Fitting a nanobody to a TipAS domain

The TipAS antibiotic-recognition domain-containing protein from Macrococcus poses a problem of mixed chemistry. Its largely helical site sets aromatic and aliphatic side chains beside charged and polar ones, so a binder must cover greasy surface without stranding groups that need water or a hydrogen-bond partner. Every verdict on binding here comes from computed assessments of predicted structures, with nothing measured.

The target sequence: MTEQQKFEAFKEEKLKDNEALYGDELREKYDEATLSKSHAHYRHLSQGLFNKAEDAERKMFELLSVMINENLDVSDSIGKEIFEYHKMWLEIMSGMYSAEYHRNLASLYVQDERFAQYYNERVEGSCERLSETILHYTK

The starting nanobody: EVQLVESGGGLVQPGRSLTLSCAASGNIIGSFTTGWYRQAPGKQRELVAAINNDTTTYADSVKGRFTISRDNAKNSIYLQMNSLRPEDTALYYCAAEFFLPVSISYWGQGTQVTVSS

Here is the predicted structure of the unmutated complex.
């Protein structure tokens, strides 16, 4: 295989790695076909419910910050509050809930940097503590 | 990182059947919207079939011929393709999508299906 052929194969692999951008485009097409319940639900969410979900998430981050700064265990009452706020946010934003669904998300949050970055850029270390909290209360 | 691996593509005659399989490396099939997409030469990628919980959705062009299913224990989804037509010729991708808190999708490398005499 020539050096040019090796370089072209490398570029093709990197384009596949960057298909996350196509994920947003595909999600739009998917949602237009009314295929994703979560995405369609989100588009039809009322302003009042959206504000309630944002408030719940904000409170969750404030409590995560406290948990981290005070090195509290997930079994502390603050852990239950964090769980309930994240659950409320998830129910409102996705229109569905189960403990299994919530557990699977919590596991994924620490496995994929894109999810981890969302949480950790708001409160450093929060992704792992949130995941631990959700897993504790969804047993 | 979540990885999706398709298999089952091939060359078949019109009217025949194929089953595509997609195995995920993460525990996601039961919780995510997962599905099959296809892209024919010179065309845009299009949804073929999707499954989320117990709800299935199909493109109009494949309704009644294709069936999506899942096996949560094997962390896999399948596409049963019956009564294949030349127009079904495409690269078929498995994908898993999640919207919250950020929009993320995972994609396989694709498996080629060619329907030709």
């Amino acid at each position: 295989m020539t050096e040019q052929q090796k370089f072209e194969a490398f570029k093709e692999e990197k384009l596949k790695d960057n298909e996350a951008l196509y994920g947003d485009e595909l999600r739009e097409k998917y949602d237009e076909a009314t295929l994703s319940k979560s995405h369609a639900h989100y588009r039809h969410l009322s302003q009042g419910l959206f504000n309630k979900a944002e408030d719940a998430e904000r409170k969750m981050f404030e409590l995560l910050s406290v948990m981290i700064n005070e090195n509290l265990d997930v079994s502390d009452s603050i852990g239950k509050e964090i769980f309930e706020y994240h659950k409320m946010w998830l129910e409102i934003m996705s229109g569905m809930y189960s403990a299994e669904y919530h557990r699977n998300l919590a596991s994924l949050y620490v496995q994929d940097e894109r999810f981890a970055q969302y949480y950790n850029e708001r409160v450093e270390g929060s992704c792992e503590r949130l995941s631990e909290t959700i897993l504790h209360y969804t047993k | 990182e979540v990885q999706l691996v398709e298999s089952g593509g091939g060359l078949v005659q019109p009217g025949r059947s194929l089953t595509l399989s997609c195995a995920a490396s993460g525990n996601i099939i039961g919780s995510f919207t997962t599905g099959w997409y296809r892209q024919a030469p010179g065309k845009q990628r299009e949804l073929v079939a999707a499954i989320n919980n117990d709800t299935t959705t199909y493109a109009d062009s494949v309704k009644g011929r294709f069936t999506i299913s899942r096996d949560n224990a094997k962390n896999s989804i399948y596409l049963q393709m019956n009564s294949l037509r030349p127009e079904d010729t495409a690269l078929y991708y498995c994908a898993a999508e999640f919207f919250l808190p950020v929009s993320i999708s995972y994609w396989g490398q694709g498996t080629q299906v060619t329907v030709s005499s």

Residues are numbered sequentially along each chain, not by an antibody scheme. Each variant is built on, and compared with, the best design so far, called the incumbent.

The binder's Pro101, in CDR3, nestles among target Trp89, Tyr109, Phe115, Tyr118 and Tyr119. Should I worry that Pro101Val might wreck binding?

Prediction: Yes, binding is expected to worsen greatly. The variant cannot be placed reliably on the target. Proline's compact ring probably both fits this aromatic pocket and holds the loop in shape.

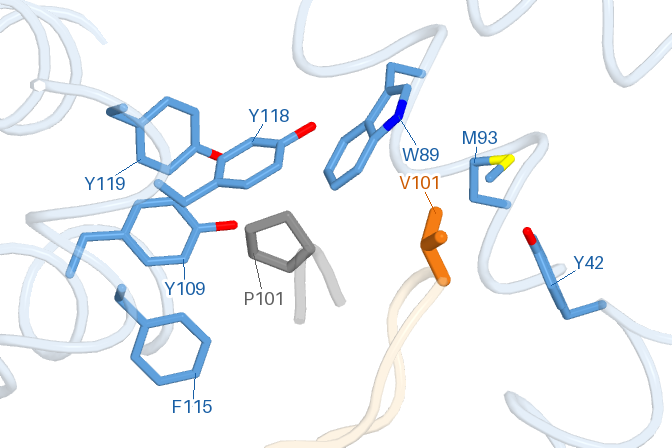
Pro101Val is overlaid on the earlier pose near target Trp89, Tyr109 and Tyr118, with the old side chain gray, the new one orange and target residues blue. Here and below, any dashes link polar atoms that lie close in one sampled model; a bond that most other predictions lack is treated as absent in the text.

The binder's framework Tyr106 lies against target Asp112 and hydrogen-bonds to it. Is the Tyr106Lys variant a stronger or weaker binder than the incumbent?

Prediction: Much weaker, with no dependable modelled pose. Lysine could in principle pair with aspartate, but a flexible positive chain apparently cannot replace a hydroxyl held on a rigid ring.

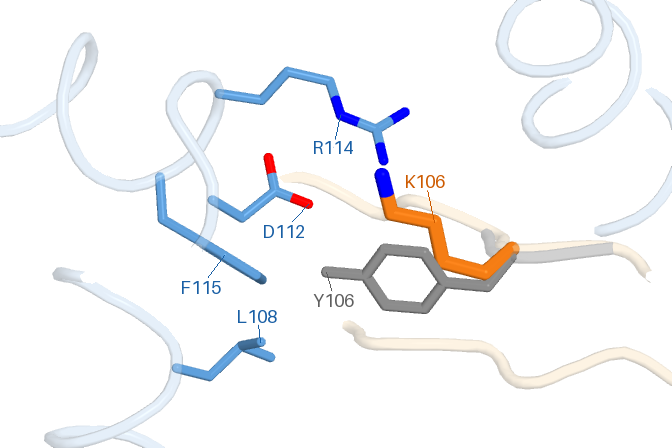
Tyr106Lys is overlaid on the earlier pose beside target Asp112 and Arg114.

Ser105 in the binder's CDR3 only grazes target Arg114. Were the binder to carry Ser105Tyr, how would it fare?

Prediction: Likely on par with the incumbent, so serine stays. The tyrosine hydrogen-bonds to target Asn18 and meets Leu21 and Tyr22, while a shift in pose moves binder Phe32 from target Leu108 to Tyr101. The new contacts seem to amount to an even trade.

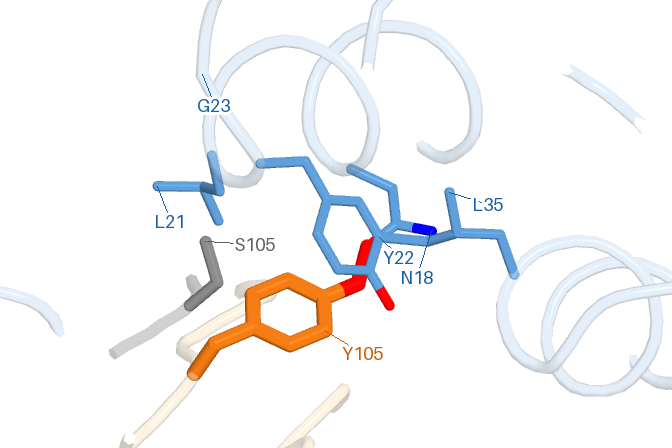
Ser105Tyr is shown with target Asn18, Leu21 and Tyr22.

Binder Asn27, in CDR1, hydrogen-bonds to target Asn104, and Phe98, in CDR3, rests on target Leu105 and Phe115. Is there reason to fear Asn27Gln/Phe98Leu?

Prediction: No, computed binding is about the same, and neither edit is kept. Gln27 scarcely reaches Asn104, but Leu98 retains both hydrophobic partners. The pose shifts, and new contacts, including a hydrogen bond from binder Tyr37 to the backbone of target Leu21, may offset the lost bond.

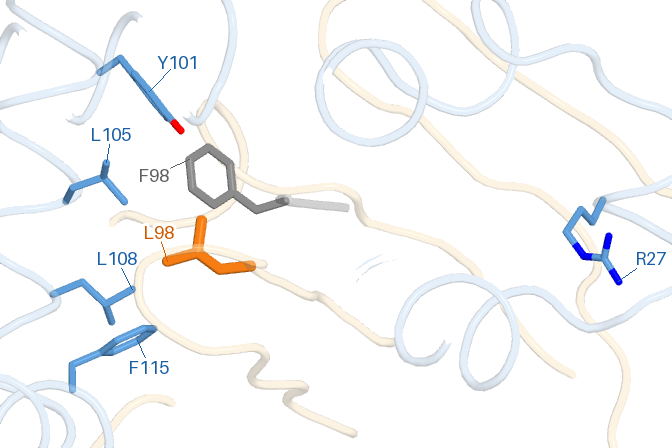
Phe98Leu is shown with target Leu105, Leu108 and Phe115.

Thr57 in the binder's CDR2 has no lasting contact with the target. Does Thr57Ile make a stronger or weaker binder?

Prediction: A far weaker one, with no trustworthy computed pose. The contacts do not explain this. Threonine's hydroxyl may support the nanobody's local structure.

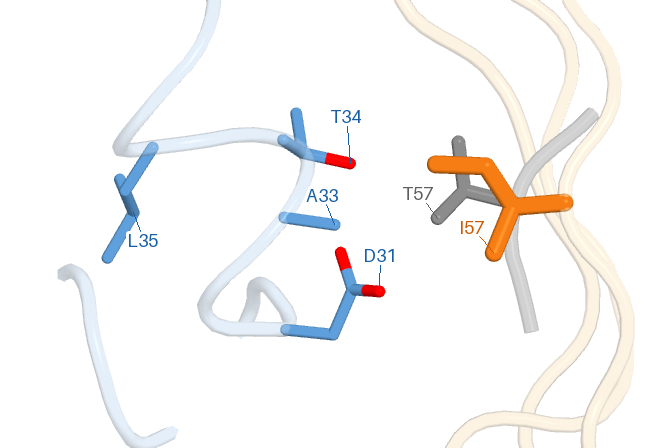
Thr57Ile is shown with target Asp31, Thr34 and Leu35.

The binder's Ala50, in CDR2, also lacks a steady target partner. How would a binder carrying Ala50Leu compare?

Prediction: Likely level with the incumbent, which stays. Leu50 reaches target Tyr22, and in the shifted pose binder Leu47 meets target Leu26. Binder Glu46 also approaches target Glu25, so repulsion may cancel the added packing.

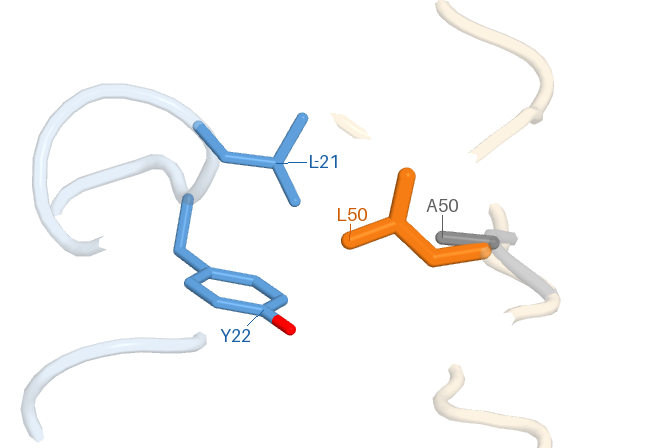
Ala50Leu is shown near target Leu21 and Tyr22, with the old binder overlaid on the new pose.

Thr57Leu replaces that same CDR2 threonine, which has no steady hold on the target. Should I worry about it?

Prediction: Yes, binding is expected to fall sharply, and no reliable pose emerges. Isoleucine and leucine fare alike, suggesting a preference for something small or polar here, though the contacts supply no reason.

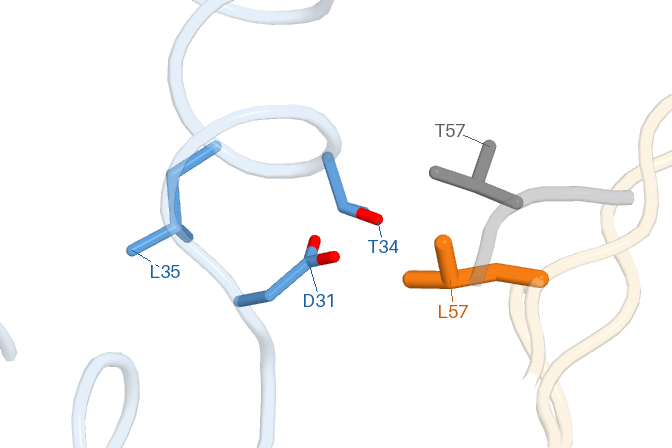
Thr57Leu is shown with target Asp31, Thr34 and Leu35.

Binder Pro101 sits among the rings of target Trp89, Tyr109, Phe115, Tyr118 and Tyr119. Is the Pro101Tyr variant stronger or weaker than the incumbent?

Prediction: Far weaker, with no convincing modelled complex. An aromatic pocket need not welcome another aromatic ring. Tyrosine is probably too large and, like valine, gives up proline's restraint on the backbone.

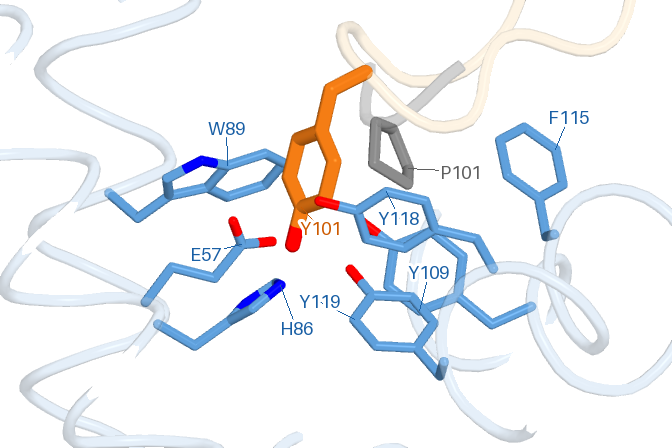
Pro101Tyr is overlaid on the earlier pose among target Trp89, Tyr109 and Tyr119.

The binder's Leu100, in CDR3, presses against target Trp89, Met93 and Ser94. Were it changed by Leu100Lys, how would the binder fare?

Prediction: Likely much worse than the incumbent. No settled pose is found, plausibly because a charged amine pays heavily to leave water for this mostly nonpolar patch.

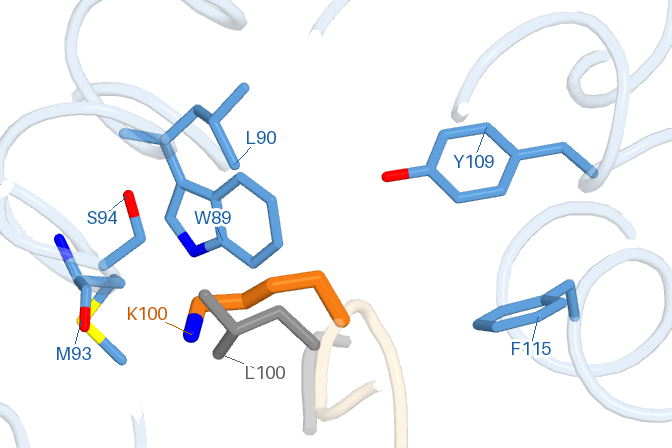
Leu100Lys is overlaid on the earlier pose near target Trp89, Met93 and Ser94.

Binder Ser31, in CDR1, hydrogen-bonds to target Asn104, while Phe99, in CDR3, leans on target His39. Might Ser31Leu/Phe99Asn spoil binding?

Prediction: No, it is expected to enhance binding, and this variant becomes the incumbent. Leu31 contacts target Tyr101, and Asn99 hydrogen-bonds to target Tyr42. The pose shifts, bringing binder Asn52, Thr55 and Thr57 onto His39 while binder Asn27 loses its bond to Asn104. Either edit, or both, could be responsible.

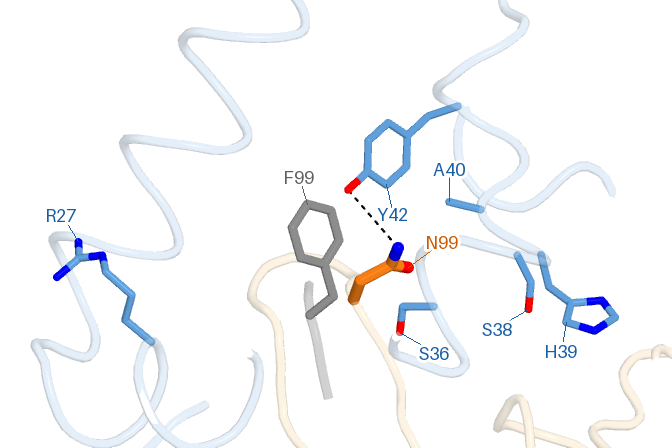
Phe99Asn is shown with target His39 and Tyr42.

The binder's Asn99 now touches target Tyr42 and hydrogen-bonds to it. Does Asn99Val strengthen or weaken binding?

Prediction: It weakens computed binding. Valine touches target Tyr30, Ser36 and Tyr42, but its side chain cannot form a hydrogen bond. The polar link appears to be worth more than the extra packing.

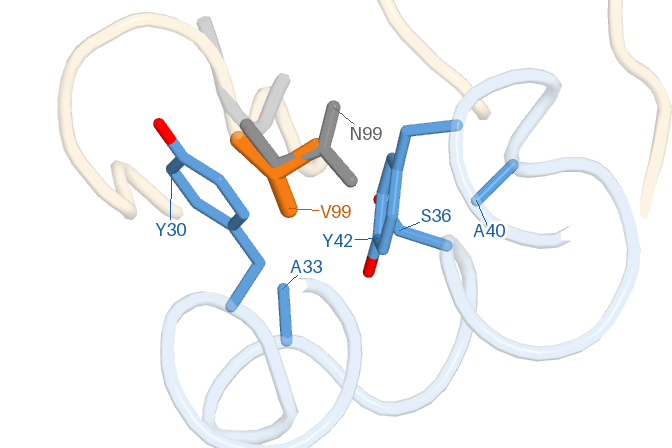
Asn99Val is shown with target Tyr30, Ser36 and Tyr42.

Framework Tyr106 still hydrogen-bonds to target Asp112. How would the binder do with Tyr106His?

Prediction: Likely worse than the incumbent. Histidine only brushes Asp112, and the pose moves, separating CDR2 from target His39. The shorter side chain probably cannot put a donor where tyrosine puts its hydroxyl.

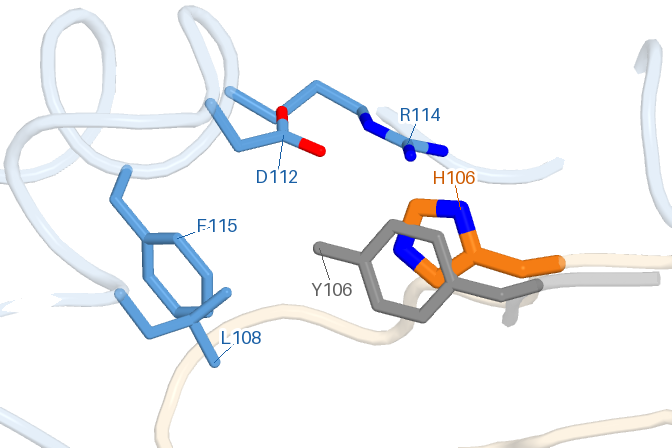
Tyr106His is shown with target Leu108, Asp112 and Arg114.

In the binder's CDR2, Ile51 skims target His39 and Thr55 rests against it. Should Ile51Trp/Thr55Lys worry me?

Prediction: Yes, binding is predicted to worsen. Neither new residue keeps a steady target contact, and binder Asn52 and Thr57 lose their packing and hydrogen bond, respectively, with His39 as the pose shifts. Added bulk or charge may unsettle the loop, but the two edits cannot be judged separately.

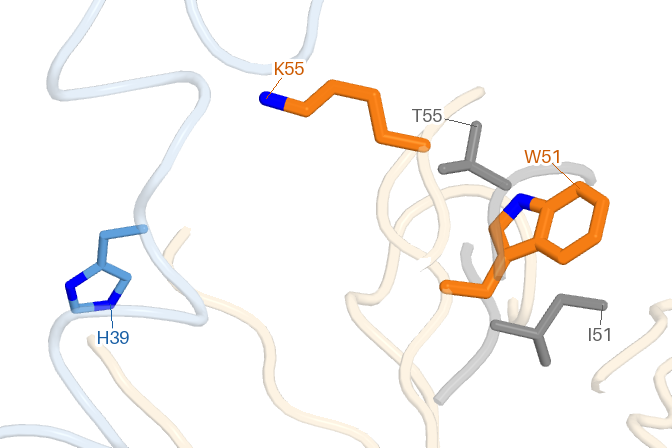
Ile51Trp/Thr55Lys is shown with target His39.

Tyr106Glu replaces the binder's hydrogen-bond partner for target Asp112. Is this variant stronger or weaker than the incumbent?

Prediction: Weaker, as modelled. Glu106 forms a salt bridge with target Arg114 but sits close to the like-charged Asp112, and CDR2 loses His39 in the altered pose. Together with lysine and histidine, this suggests that tyrosine's reach and neutral donor suit the spot better than either charge.

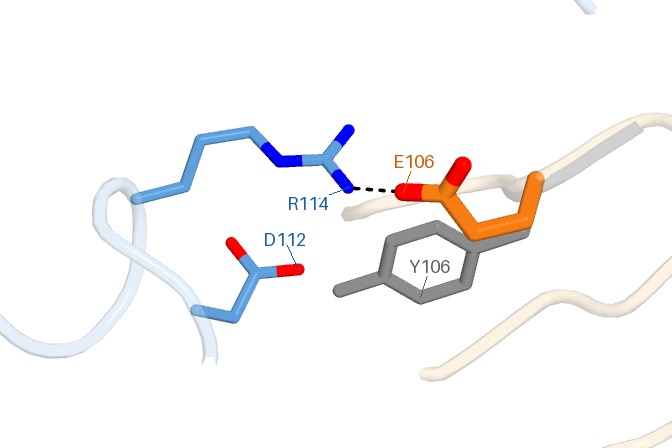
Tyr106Glu is shown near target Asp112 and Arg114, with the old binder overlaid on the new pose.

Ile104 in the binder's CDR3 lies against target Arg114 and Phe115. Were the binder to carry Ile104Val, how would it fare?

Prediction: Likely better, and the edit is carried forward into a new incumbent. Valine keeps the same partners, so the contacts do not explain the gain. With one carbon fewer, it may simply fit more comfortably.

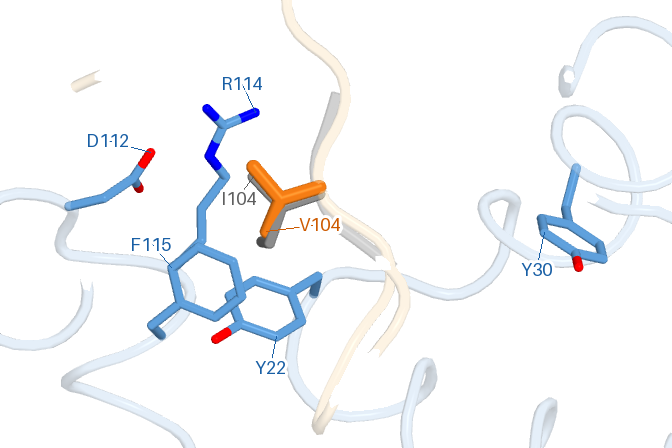
Ile104Val is shown with target Arg114 and Phe115.

In the binder's CDR1, Gly30 lightly touches target Met96 and Tyr101, and Leu31 sits against both. Could Gly30Ala/Leu31Asn harm binding?

Prediction: Yes, binding is expected to decline. Ala30 has no steady contact, while Asn31 still meets both residues. The pose shifts, parting binder Val2 from target Leu108 and binder Ile28 from target Asn104. A polar amide may suit this greasy patch poorly, or the loop may need glycine's flexibility.

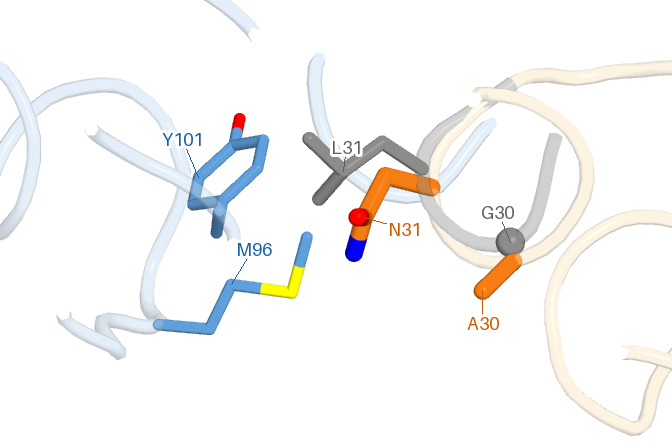
Gly30Ala/Leu31Asn is shown near target Met96 and Tyr101, with the old binder overlaid on the new pose.

Binder Asn53, in CDR2, just reaches target Ser94 and Met96, while binder Pro101 occupies the aromatic pocket. Is Asn53Trp/Pro101Val stronger or weaker than the incumbent?

Prediction: Far weaker in computed binding. Trp53 hydrogen-bonds to the backbone of target Ser94 and contacts Met96 and Tyr101. In the shifted pose, however, binder Val101 keeps only target Trp89 and Tyr118. Since Pro101Val alone does so poorly in the starting design, it is the likelier cause.

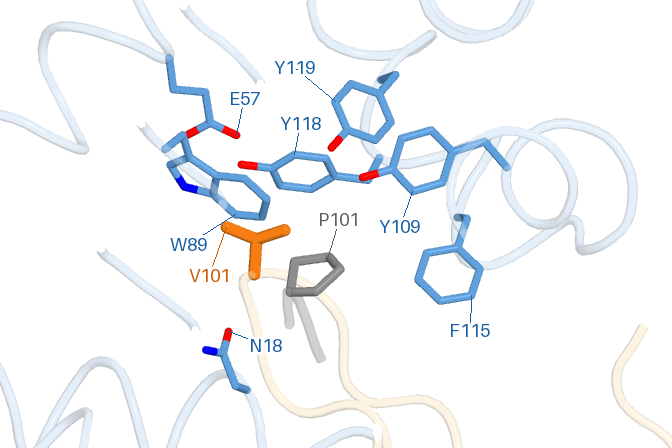
Pro101Val is shown with target Trp89, Tyr109, Phe115, Tyr118 and Tyr119.

The binder's Phe98, in CDR3, contacts target Leu105 and Phe115. How would a binder with Phe98Ile fare?

Prediction: Likely better, and it becomes the incumbent. Ile98 keeps only Phe115, but binder Leu31 now reaches target Leu105 and binder Leu100 gains target Leu90, although binder Thr57 no longer rests on target His39. Removing the ring may let neighbors settle closer. Leucine here, tried alongside Asn27Gln, brings no gain, so branching or the surrounding edits may matter as well as size.

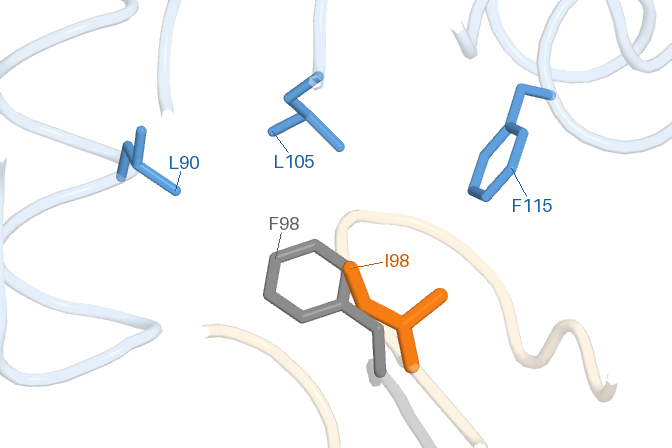
Phe98Ile is shown with target Leu90, Leu105 and Phe115.

The best design overall carries Ser31Leu/Phe98Ile/Phe99Asn/Ile104Val. It is predicted to bind far better than the start, with a confidently modelled interface.

Its sequence: EVQLVESGGGLVQPGRSLTLSCAASGNIIGLFTTGWYRQAPGKQRELVAAINNDTTTYADSVKGRFTISRDNAKNSIYLQMNSLRPEDTALYYCAAEINLPVSVSYWGQGTQVTVSS

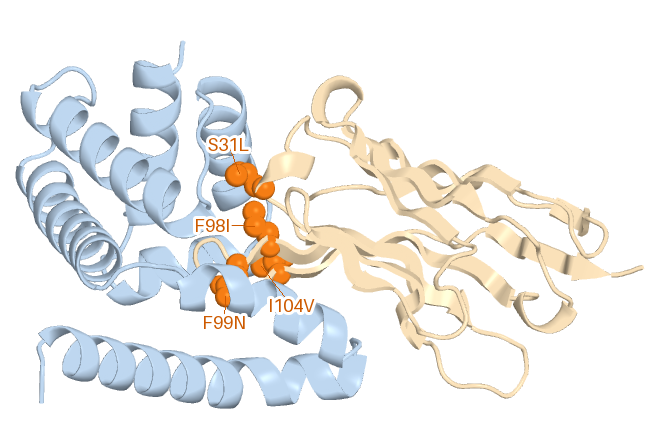
The whole final complex is shown with the target pale blue, the binder pale orange and the side chains that differ from the start as orange spheres.

What does this target want from a binder? The predictions favor a compact hydrophobic CDR3. Binder Pro101 fills the pocket of target Trp89, Tyr109, Phe115, Tyr118 and Tyr119, and binder Leu100 covers target Trp89, Leu90, Met93 and Ser94. The binder's branched Ile98, Val102 and Val104 gather around target Phe115.

Around that core, they favor binder Tyr106 as a hydrogen-bond donor to target Asp112, and a CDR1 that hydrogen-bonds to target Glu100 and Asn104. Binder Leu31 suits target Met96, Tyr101 and Leu105, although no variant isolates its effect. Asparagine is preferred to valine at binder position 99, even though its bond to target Tyr42 is not among the final design's main contacts.

In the binder, the predictions argue against replacing Pro101, putting lysine at position 100, trading Tyr106 for a charged or shorter residue, and swapping Thr57 for a larger hydrophobic one. Extra bulk at positions 50 and 105 adds contacts without improving predicted binding.